# Study Guide: A Nanobody Against a Phage Tail Assembly Protein

The target is a phage tail assembly protein from Sulfuricurvum sp., and the binder is a nanobody. Residues are numbered straight along each chain as shown, not by an antibody scheme.

Target: MPKNEITSTEENNVTEERLDSVIVKLHDGKEVKMRRPKGRDMIASGVTTNPAMQEAIMISNLCMMTPQEVEDLDGDDFMLLVKERERFLK

Starting nanobody: QVQLQESGGGLVQPGGSLRLSCAASGDIFDFHIPGWYRQSPGKQRELVATINNQGDTKHVYSVKGRFTISRENAKNAWYLQMNSLKPEDTGVYYCHAAGFGLPESWGQGTQVTVSS

Modelled complex:
């Protein structure tokens, strides 16, 4: 048997996969697609110094939610989306 | 305060194309999200498409692949290119803009009729 399967190939092929997006399930069962943040998203949120609005702008851009939809989120769902966004940066 | 005005509606045969334009008068801030909604007879107003300040777009499933939203920031304008039109696309189309902490702005609407 060739060692090609074997050796470290599995370890080399089992690399950390960078996801371009995730699906976030809100507490009411709705699903929201969130794309991976890029530097331009962080820069765009800099139009305000209000940290809560910075998060809202990020969520709006990454999830393609209108400002009204973001403002109407249940607070737990808003924080869930914030936490999911932060996981991309780890 | 932002005022919005649509143009480009009309009567078209099935399979035809129209291009809607929305002109904004006043300041559109960087965090306004332009969009298009429509209201068909007997139905509630529904989102058709939005475009964010990063150029990402979202289209409702029924128009995906046929309609394309775009924006021209230098002109405070955005557009809806509508191809392969179907009778079910008939309705009043509204341009819309919303920003965090700001009131929504709506246009007056432009009629699109798809009929043979």
């Amino acid at each position: 048997m060739p060692k090609n399967e074997i050796t470290s190939t599995e370890e080399n092929n089992v690399t950390e996969e960078r996801l371009d997006s995730v699906i976030v399930k809100l507490h009411d069962g709705k699903e929201v697609k969130m794309r991976r943040p890029k530097g331009r998203d962080m820069i765009a949120s800099g139009v305000t110094t209000n940290p809560a609005m910075q998060e809202a702008i990020m969520i709006s851009n990454l999830c393609m939610m209108t400002p009204q939809e973001v403002e109407d989120l249940d607070g737990d769902d808003f924080m869930l989306l914030v936490k999911e966004r932060e996981r991309f940066l780890k | 305060q932002v005022q919005l005005q649509e143009s480009g509606g009309g009567l078209v045969q099935p399979g035809g194309s129209l291009r809607l334009s929305c002109a904004a008068s006043g300041d559109i801030f960087d965090f306004h999200i332009p969009g298009w909604y429509r209201q068909s007879p007997g139905k509630q107003r529904e989102l058709v498409a939005t475009i964010n300040n990063q150029g990402d777009t979202k289209h409702v499933y029924s128009v995906k692949g046929r309609f394309t939203i775009s924006r021209e920031n230098a002109k405070n304008a955005w557009y809806l290119q509508m191809n392969s039109l179907k009778p079910e696309d008939t309705g009043v189309y509204y341009c819309h803009a919303a920003g965090f902490g700001l009131p929504e702005s709506w246009g007056q609407g432009t009629q699109v009729t798809v009929s043979s």

All structures and outcomes here are computed, not measured: a structure prediction model judged how each sequence change affects the interface. Whether any of these designs really binds is unknown.

In the starting model, binder residue F100, in CDR3, sits among target residues M53, A56, I57, S60, P67, V70 and E71, a largely apolar patch on helices. Nearby, the backbone of G101 hydrogen-bonds to E71, and A98 rests on P67. CDR2 covers the neighboring loop and the more polar side: N52 and N53 hydrogen-bond to N61, K58 bonds to the backbone of M64, Q54 lies on R40, and D56 forms a salt bridge with R35. From CDR1, F31 meets V47 and I57, and I33 meets P67.

Each mutant below is compared with the baseline, the best design so far. Try to answer before reading the result.

## F to R at position 100

Binder F100 fills the patch formed by target residues M53, A56, I57, S60, P67, V70 and E71. Is binding to the target preserved in the mutant with F to R at position 100?

Result: No, it's predicted to be reduced, and the baseline stays. The model doesn't place R100 reliably, so its new contacts can't be described. A likely reason is that a charged side chain is costly to bury against so many apolar neighbors.

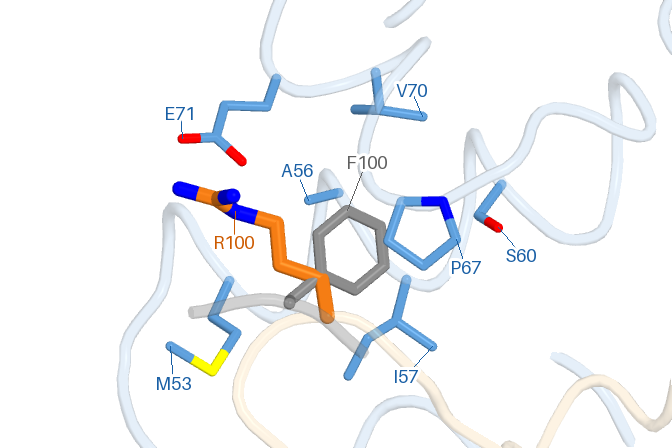
F to R at position 100, with the old side chain in gray, the new one in orange and target residues M53, A56, I57, S60, P67, V70 and E71 in blue. Here and below, any dashes link polar atoms that lie close in one sampled model; some don't hold up in repeat predictions, and the text doesn't count them.

## N to T at position 52, with F to Y at position 100

Binder N52 hydrogen-bonds to the backbone of target N61 and touches M64; F100 fills the apolar patch. Claim: the mutant with both swaps is a better binder than the baseline. Agree or disagree?

Result: Disagree; it's predicted to bind worse, and the baseline is kept. Neither new side chain has a dependable position in the model. Tyrosine brings a polar hydroxyl to a mostly apolar patch, which may cost something, but the pair doesn't show which swap matters.

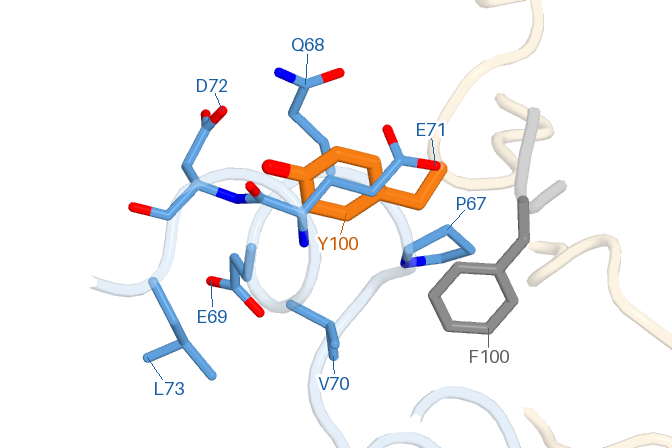
F to Y at position 100, laid onto the earlier design's pose, near target residues P67, Q68, E69, V70, E71, D72 and L73.

## D to Q at position 56, with G to L at position 99

Binder D56 forms a salt bridge with target R35 and touches M64. G99, in CDR3, only grazes P67 and E71. Tighter or looser binding after these two swaps?

Result: Looser, by prediction, so the baseline doesn't change. The new contacts are too uncertain to read. Glutamine has no charge to pair with R35, and leucine adds bulk where glycine had none; either could contribute, and the mutant can't separate them.

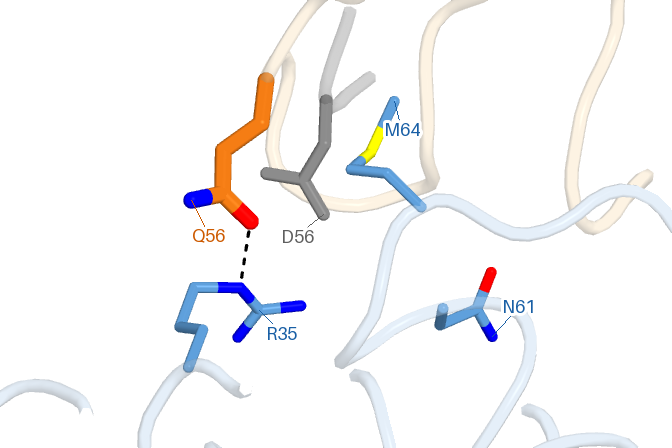
D to Q at position 56, with target residues R35, N61 and M64.

## I to S at position 33, with N to E at position 52

Binder I33 rests on target P67, while N52 bonds to the backbone of N61 and touches M64. Describe how the mutant with both swaps binds the target compared with the baseline.

Result: It's predicted to bind more weakly than the baseline, which remains in place. The model gives no trustworthy placement for S33 or E52. Glutamate adds a negative charge where a neutral side chain had been hydrogen-bonding, a possible mismatch, though the share of each swap is unknown.

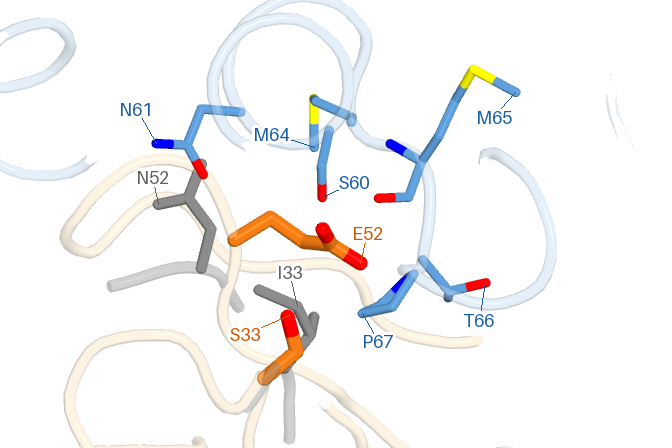
I to S at position 33 and N to E at position 52, with target residues S60, N61, M64, M65, T66 and P67.

## A to F at position 98

Binder A98 is a small CDR3 residue resting on target P67. Does changing A to F at position 98 improve complementarity at the interface with the target?

Result: No, binding is predicted to worsen, and the baseline holds. Where F98 settles is unclear. This is a single swap, so the effect belongs to it: phenylalanine is probably too large for a spot that alanine fits.

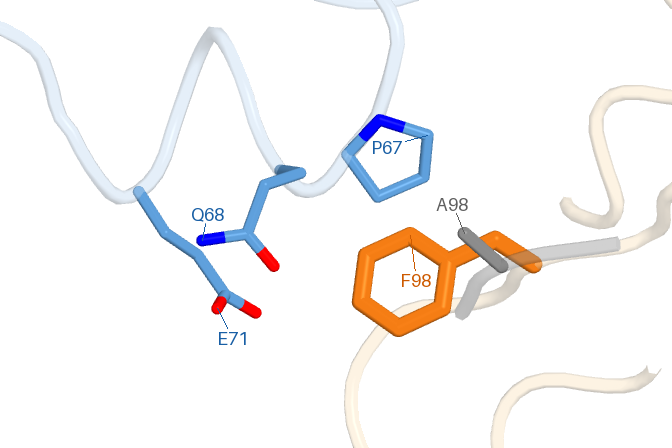
A to F at position 98, with target residues P67, Q68 and E71.

## F to Y at position 31, with F to L at position 100

Binder F31 touches target V47 and I57 from CDR1, and F100 fills the apolar patch. Is binding to the target preserved in the mutant with both swaps?

Result: No, it's predicted to be reduced; the baseline stands. Contacts for Y31 and L100 can't be assigned with confidence. Leucine is apolar but smaller than phenylalanine and not aromatic, so it may fill the patch less well. The change at position 31 could also play a part.

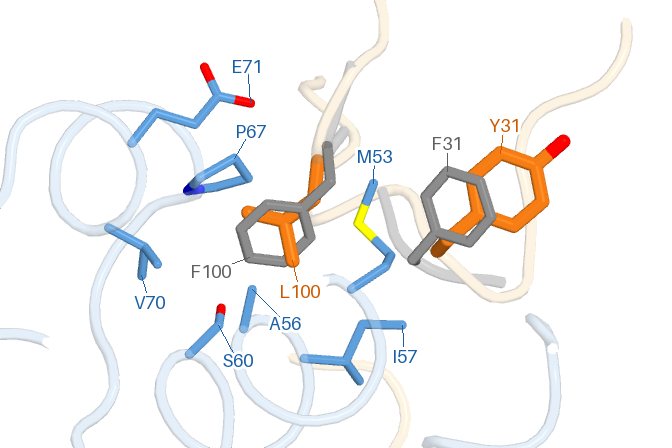
F to Y at position 31 and F to L at position 100, with target residues M53, A56, I57, S60, P67, V70 and E71.

## N to R at position 53, with T to V at position 57

Binder N53 hydrogen-bonds to target N61, and T57 makes only slight contact with M64. Claim: the mutant with both swaps is a better binder than the baseline. Agree or disagree?

Result: Disagree; the prediction is worse binding, and the baseline is unchanged. The model is unsure of both new side chains. Arginine is larger than asparagine and adds positive charge to a region where the target already has R35 and R40, which may be unfavorable. The effect of V57 isn't isolated.

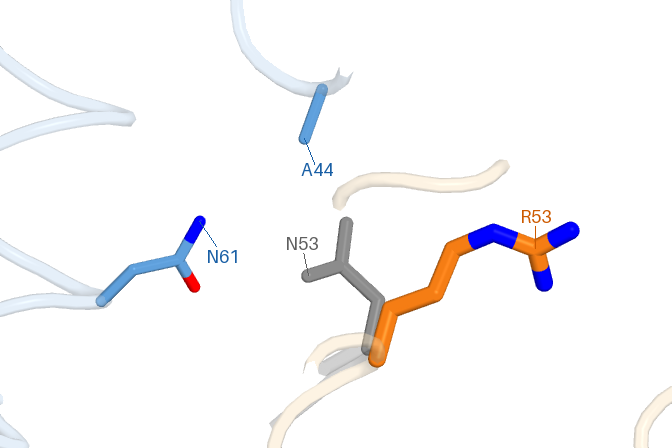
N to R at position 53, with target residues A44 and N61.

## D to I at position 56, with F to V at position 100

Binder D56 pairs with target R35 and touches M64; F100 fills the apolar patch. Tighter or looser binding after these two swaps?

Result: Looser, according to the model, and the baseline is retained. Neither replacement is placed with confidence. Isoleucine can't form a salt bridge, and valine is much smaller than phenylalanine, so both losses are plausible causes.

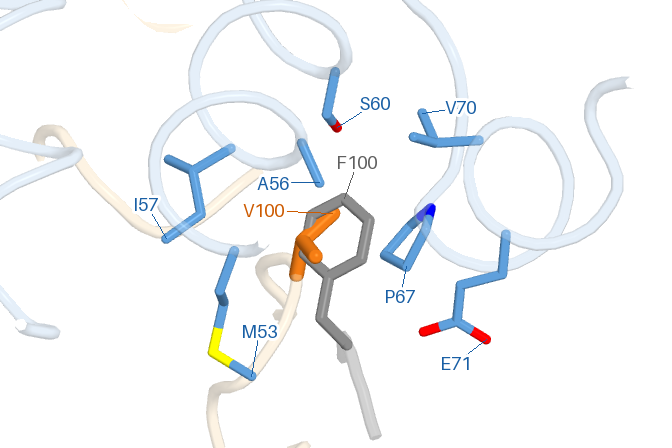
F to V at position 100, with target residues M53, A56, I57, S60, P67, V70 and E71.

## T to F at position 50, with Q to M at position 54

Binder T50 lightly touches target M64 and T66, and Q54 lies on R40, both from CDR2. Describe how the mutant with both swaps binds the target compared with the baseline.

Result: It's predicted to bind more tightly, and it becomes the new baseline. F50 now covers M64, M65 and T66, while M54 reaches R40, A44 and N61. D56 also gains a salt bridge with R40. In exchange, N52 loses its contacts with N61 and M64, and N53 loses its bond to N61. The likely gain is broader apolar contact, but credit can't be divided between the two swaps.

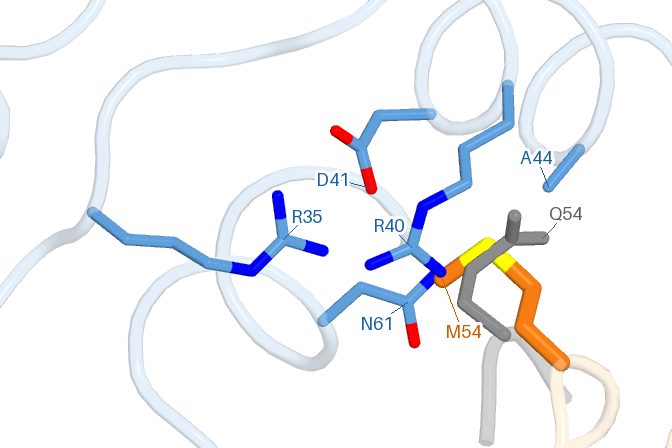
Q to M at position 54, with target residues R35, R40, D41, A44 and N61.

## I to T at position 33, with F to T at position 50

In the new baseline, binder I33 rests on target P67 and F50 covers M64, M65 and T66. Does changing both to T improve complementarity at the interface with the target?

Result: No, binding is predicted to worsen, so F50 and M54 are carried forward. The model doesn't settle either threonine. Losing the large aromatic surface of F50 is a reasonable suspect, although position 33 changes at the same time.

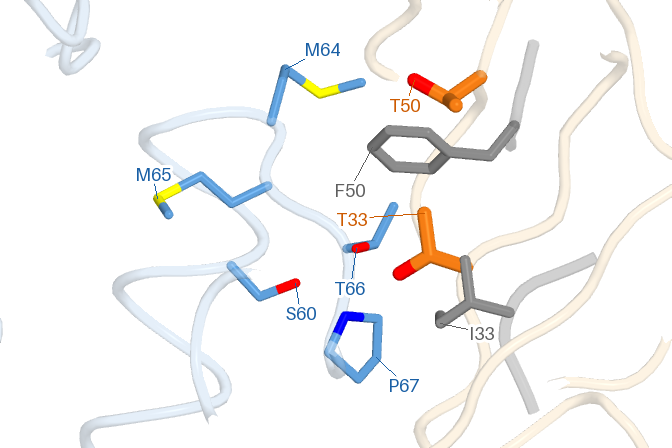
I to T at position 33 and F to T at position 50, with target residues S60, M64, M65, T66 and P67.

## D to F at position 30, with F to Y at position 100

Binder D30, in CDR1, has no steady contact with the target; F100 fills the apolar patch. Is binding to the target preserved in the mutant with both swaps?

Result: No, it's predicted to be reduced, and the baseline stays. Yet the contacts look richer. F30 reaches A44 and V47, and Y100 keeps every contact of F100 while adding hydrogen bonds to S60 and to the backbone of A56. N53 regains its bond to N61, and M54 loses touch with N61. These contacts don't explain the drop, a reminder that more contacts needn't mean a better prediction.

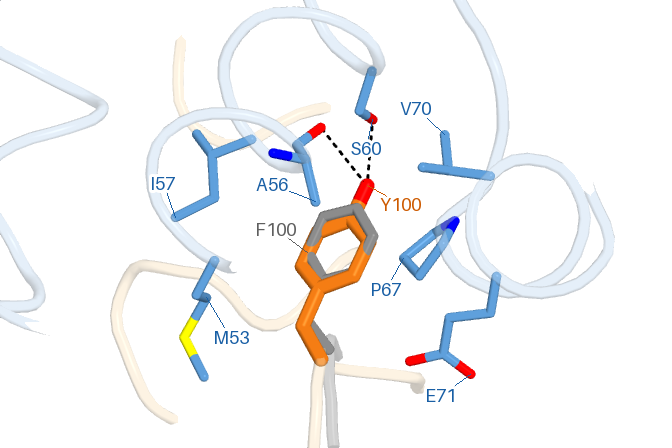
F to Y at position 100, with target residues M53, A56, I57, S60, P67, V70 and E71.

## H to Y at position 96, with A to W at position 98

Binder H96 has no steady target contact, and A98 now only brushes target P67. Claim: the mutant with both swaps is a better binder than the baseline. Agree or disagree?

Result: Disagree; it's predicted to bind far worse, and the baseline is kept. The new side chains have no clear resting place. Tryptophan's bulk beside P67 is a likely problem, in keeping with the F98 mutant, but Y96 may contribute too.

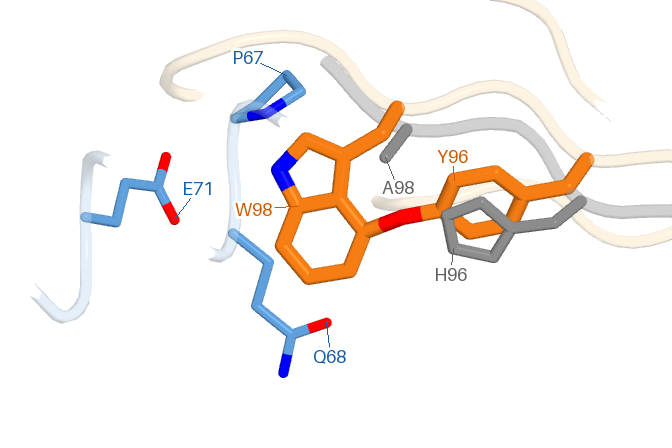
H to Y at position 96 and A to W at position 98, with target residues P67, Q68 and E71.

## D to T at position 56, with F to N at position 100

Binder D56 now pairs with both target R35 and R40 and touches M64; F100 fills the apolar patch. Tighter or looser binding after these two swaps?

Result: Much looser, by prediction, and the baseline doesn't move. New contacts can't be read reliably. Threonine gives up the negative charge facing two arginines, and asparagine puts a small polar group in an apolar patch. Both plausibly hurt, in unknown proportion.

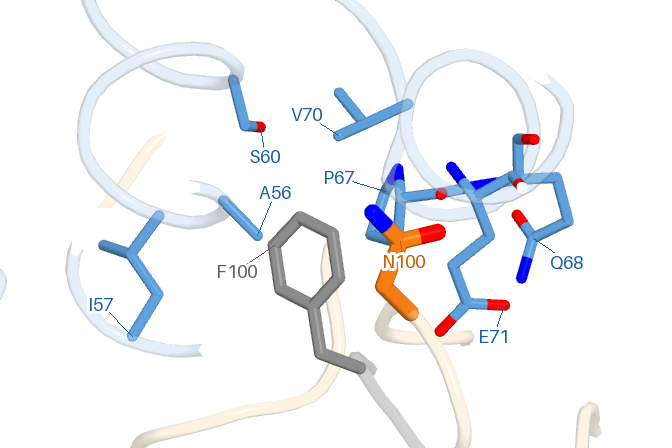
F to N at position 100, laid onto the earlier design's pose, with target residues A56, I57, S60, P67, Q68, V70 and E71.

## F to Y at position 50

Binder F50 covers target M64, M65 and T66. Describe how the mutant with F to Y at position 50 binds the target compared with the baseline.

Result: It's predicted to bind more weakly, so F50 stays in the baseline. The position of Y50 is uncertain. The rings are alike, so the added polar hydroxyl, set near two methionines, is the likely cause.

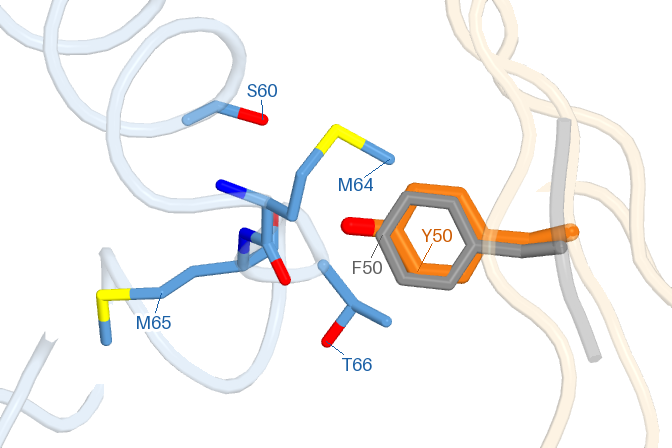
F to Y at position 50, with target residues S60, M64, M65 and T66.

## D to G at position 30, with P to I at position 34

Neither binder D30 nor P34, both in CDR1, has steady contact with the target. Does this pair of swaps improve complementarity at the interface with the target?

Result: Yes, binding is predicted to improve by a large margin, and this mutant becomes the baseline. G30 and I34 still don't touch the target steadily. Instead, binder H32, which lies between them, gains hydrogen bonds to S60 and N61 and contact with P67, while F31 loses V47. The swaps may act indirectly, by changing how the loop presents H32; which one matters is unresolved.

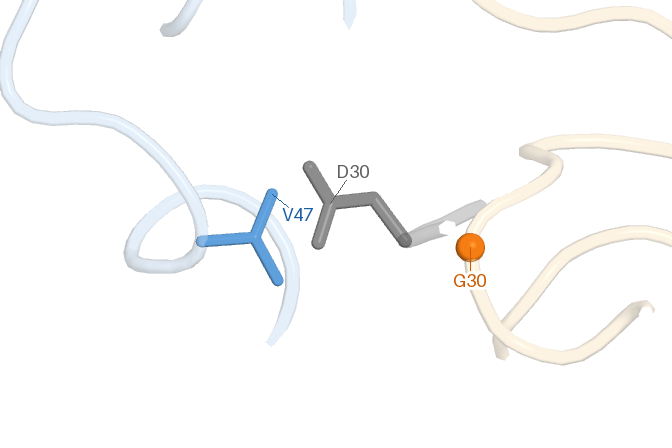
D to G at position 30, with target residue V47.

## G to P at position 99

Binder G99 just grazes target P67 and E71. Is binding to the target preserved in the mutant with G to P at position 99?

Result: No, it's predicted to be greatly reduced, and the baseline remains. P99 can't be placed with confidence. Proline is far more rigid than glycine, so the CDR3 loop may no longer take the shape it needs.

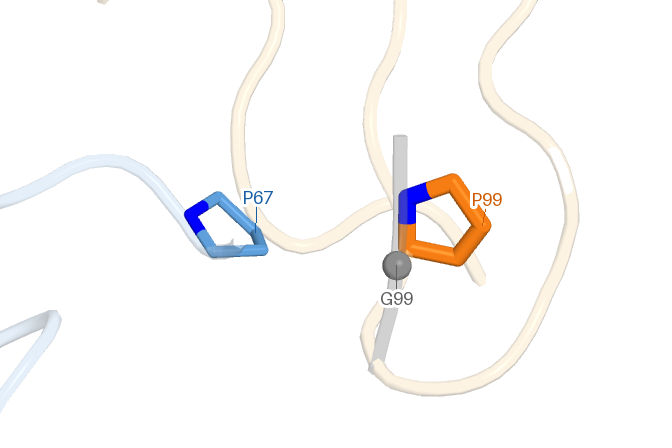
G to P at position 99, with target residue P67.

## I to T at position 33

Binder I33 now touches target T66 and P67. Claim: the mutant with I to T at position 33 is a better binder than the baseline. Agree or disagree?

Result: Agree, it's predicted to bind better, and T33 joins the baseline. T33 keeps P67 but gives up T66, while binder E104 gains contact with Q68. These modest changes don't fully explain the gain; perhaps a smaller, more polar side chain suits this spot once the rest of CDR1 has changed.

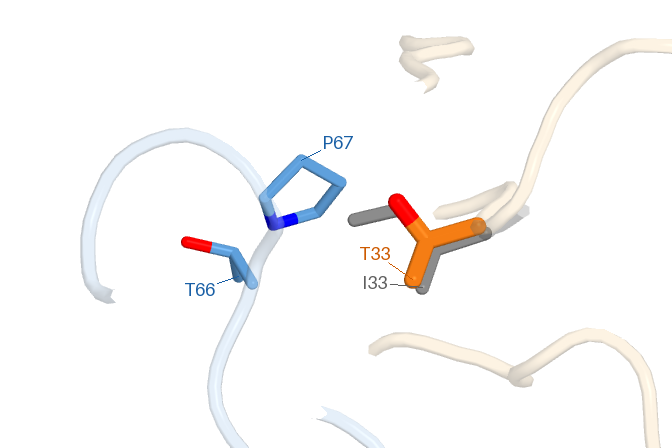
I to T at position 33, with target residues T66 and P67.

## T to S at position 57, with F to S at position 100

Binder T57 barely meets target M64, and F100 fills the apolar patch. Tighter or looser binding after these two swaps?

Result: Far looser, by prediction, and the baseline is kept. S57 still grazes M64, but S100 keeps only M53. H32 loses its bonds to S60 and N61, and L47 loses T66. New contacts from F29 to V47, N52 to N61, and N53 to the backbone of A44 don't make up for this. Serine is probably too small and polar to fill the patch.

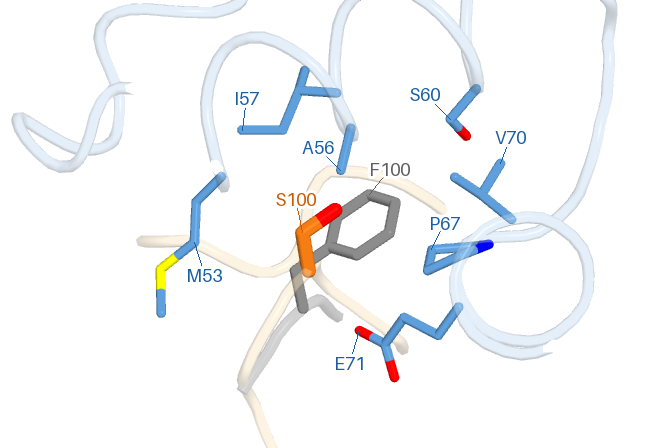
F to S at position 100, with target residues M53, A56, I57, S60, P67, V70 and E71.

## The best design

The best design is the baseline carrying G30, T33, I34, F50 and M54. It's predicted to bind far better than the starting nanobody.

Final nanobody: QVQLQESGGGLVQPGGSLRLSCAASGDIFGFHTIGWYRQSPGKQRELVAFINNMGDTKHVYSVKGRFTISRENAKNAWYLQMNSLKPEDTGVYYCHAAGFGLPESWGQGTQVTVSS

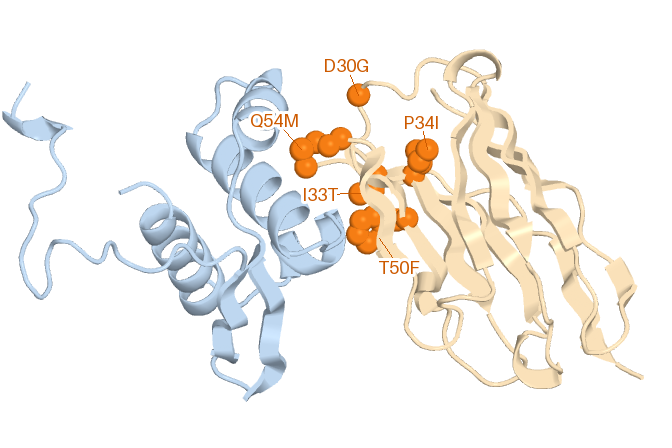
The whole final complex, with the target in pale blue, the binder in pale orange and the side chains that differ from the start as orange spheres.

## What this target wants from a binder

The predictions favor a large, apolar aromatic at position 100, set into the patch of M53, A56, I57, P67 and V70. Every replacement tried there (R, Y, L, V, N and S) ranks worse, though only R was tested alone. Beside it, they favor a small residue at 98 and glycine at 99; bulk at the first and rigidity at the second are best avoided.

Over the loop of M64, M65 and T66, they favor phenylalanine at position 50, without tyrosine's hydroxyl. Methionine at 54 adds reach toward R40, D41, A44 and N61, but it arrived together with F50, so its own value is unproven.

In CDR1, H32 appears useful for its bonds to S60 and N61 and its contact with I57 and P67. G30 and I34 seem to help indirectly, as a pair. T33 is favored in that setting, so the lesson may not carry over to other loops.

An acid at position 56 looks sensible near R35 and R40, but every loss of it came with another swap, and the final model shows it touching only M64. Asparagines at 52 and 53 can bond to N61, yet one improvement came while those bonds were absent, so they look helpful rather than essential. Above all, the predictions favor filling the apolar patch first, then adding polar contacts around its edge.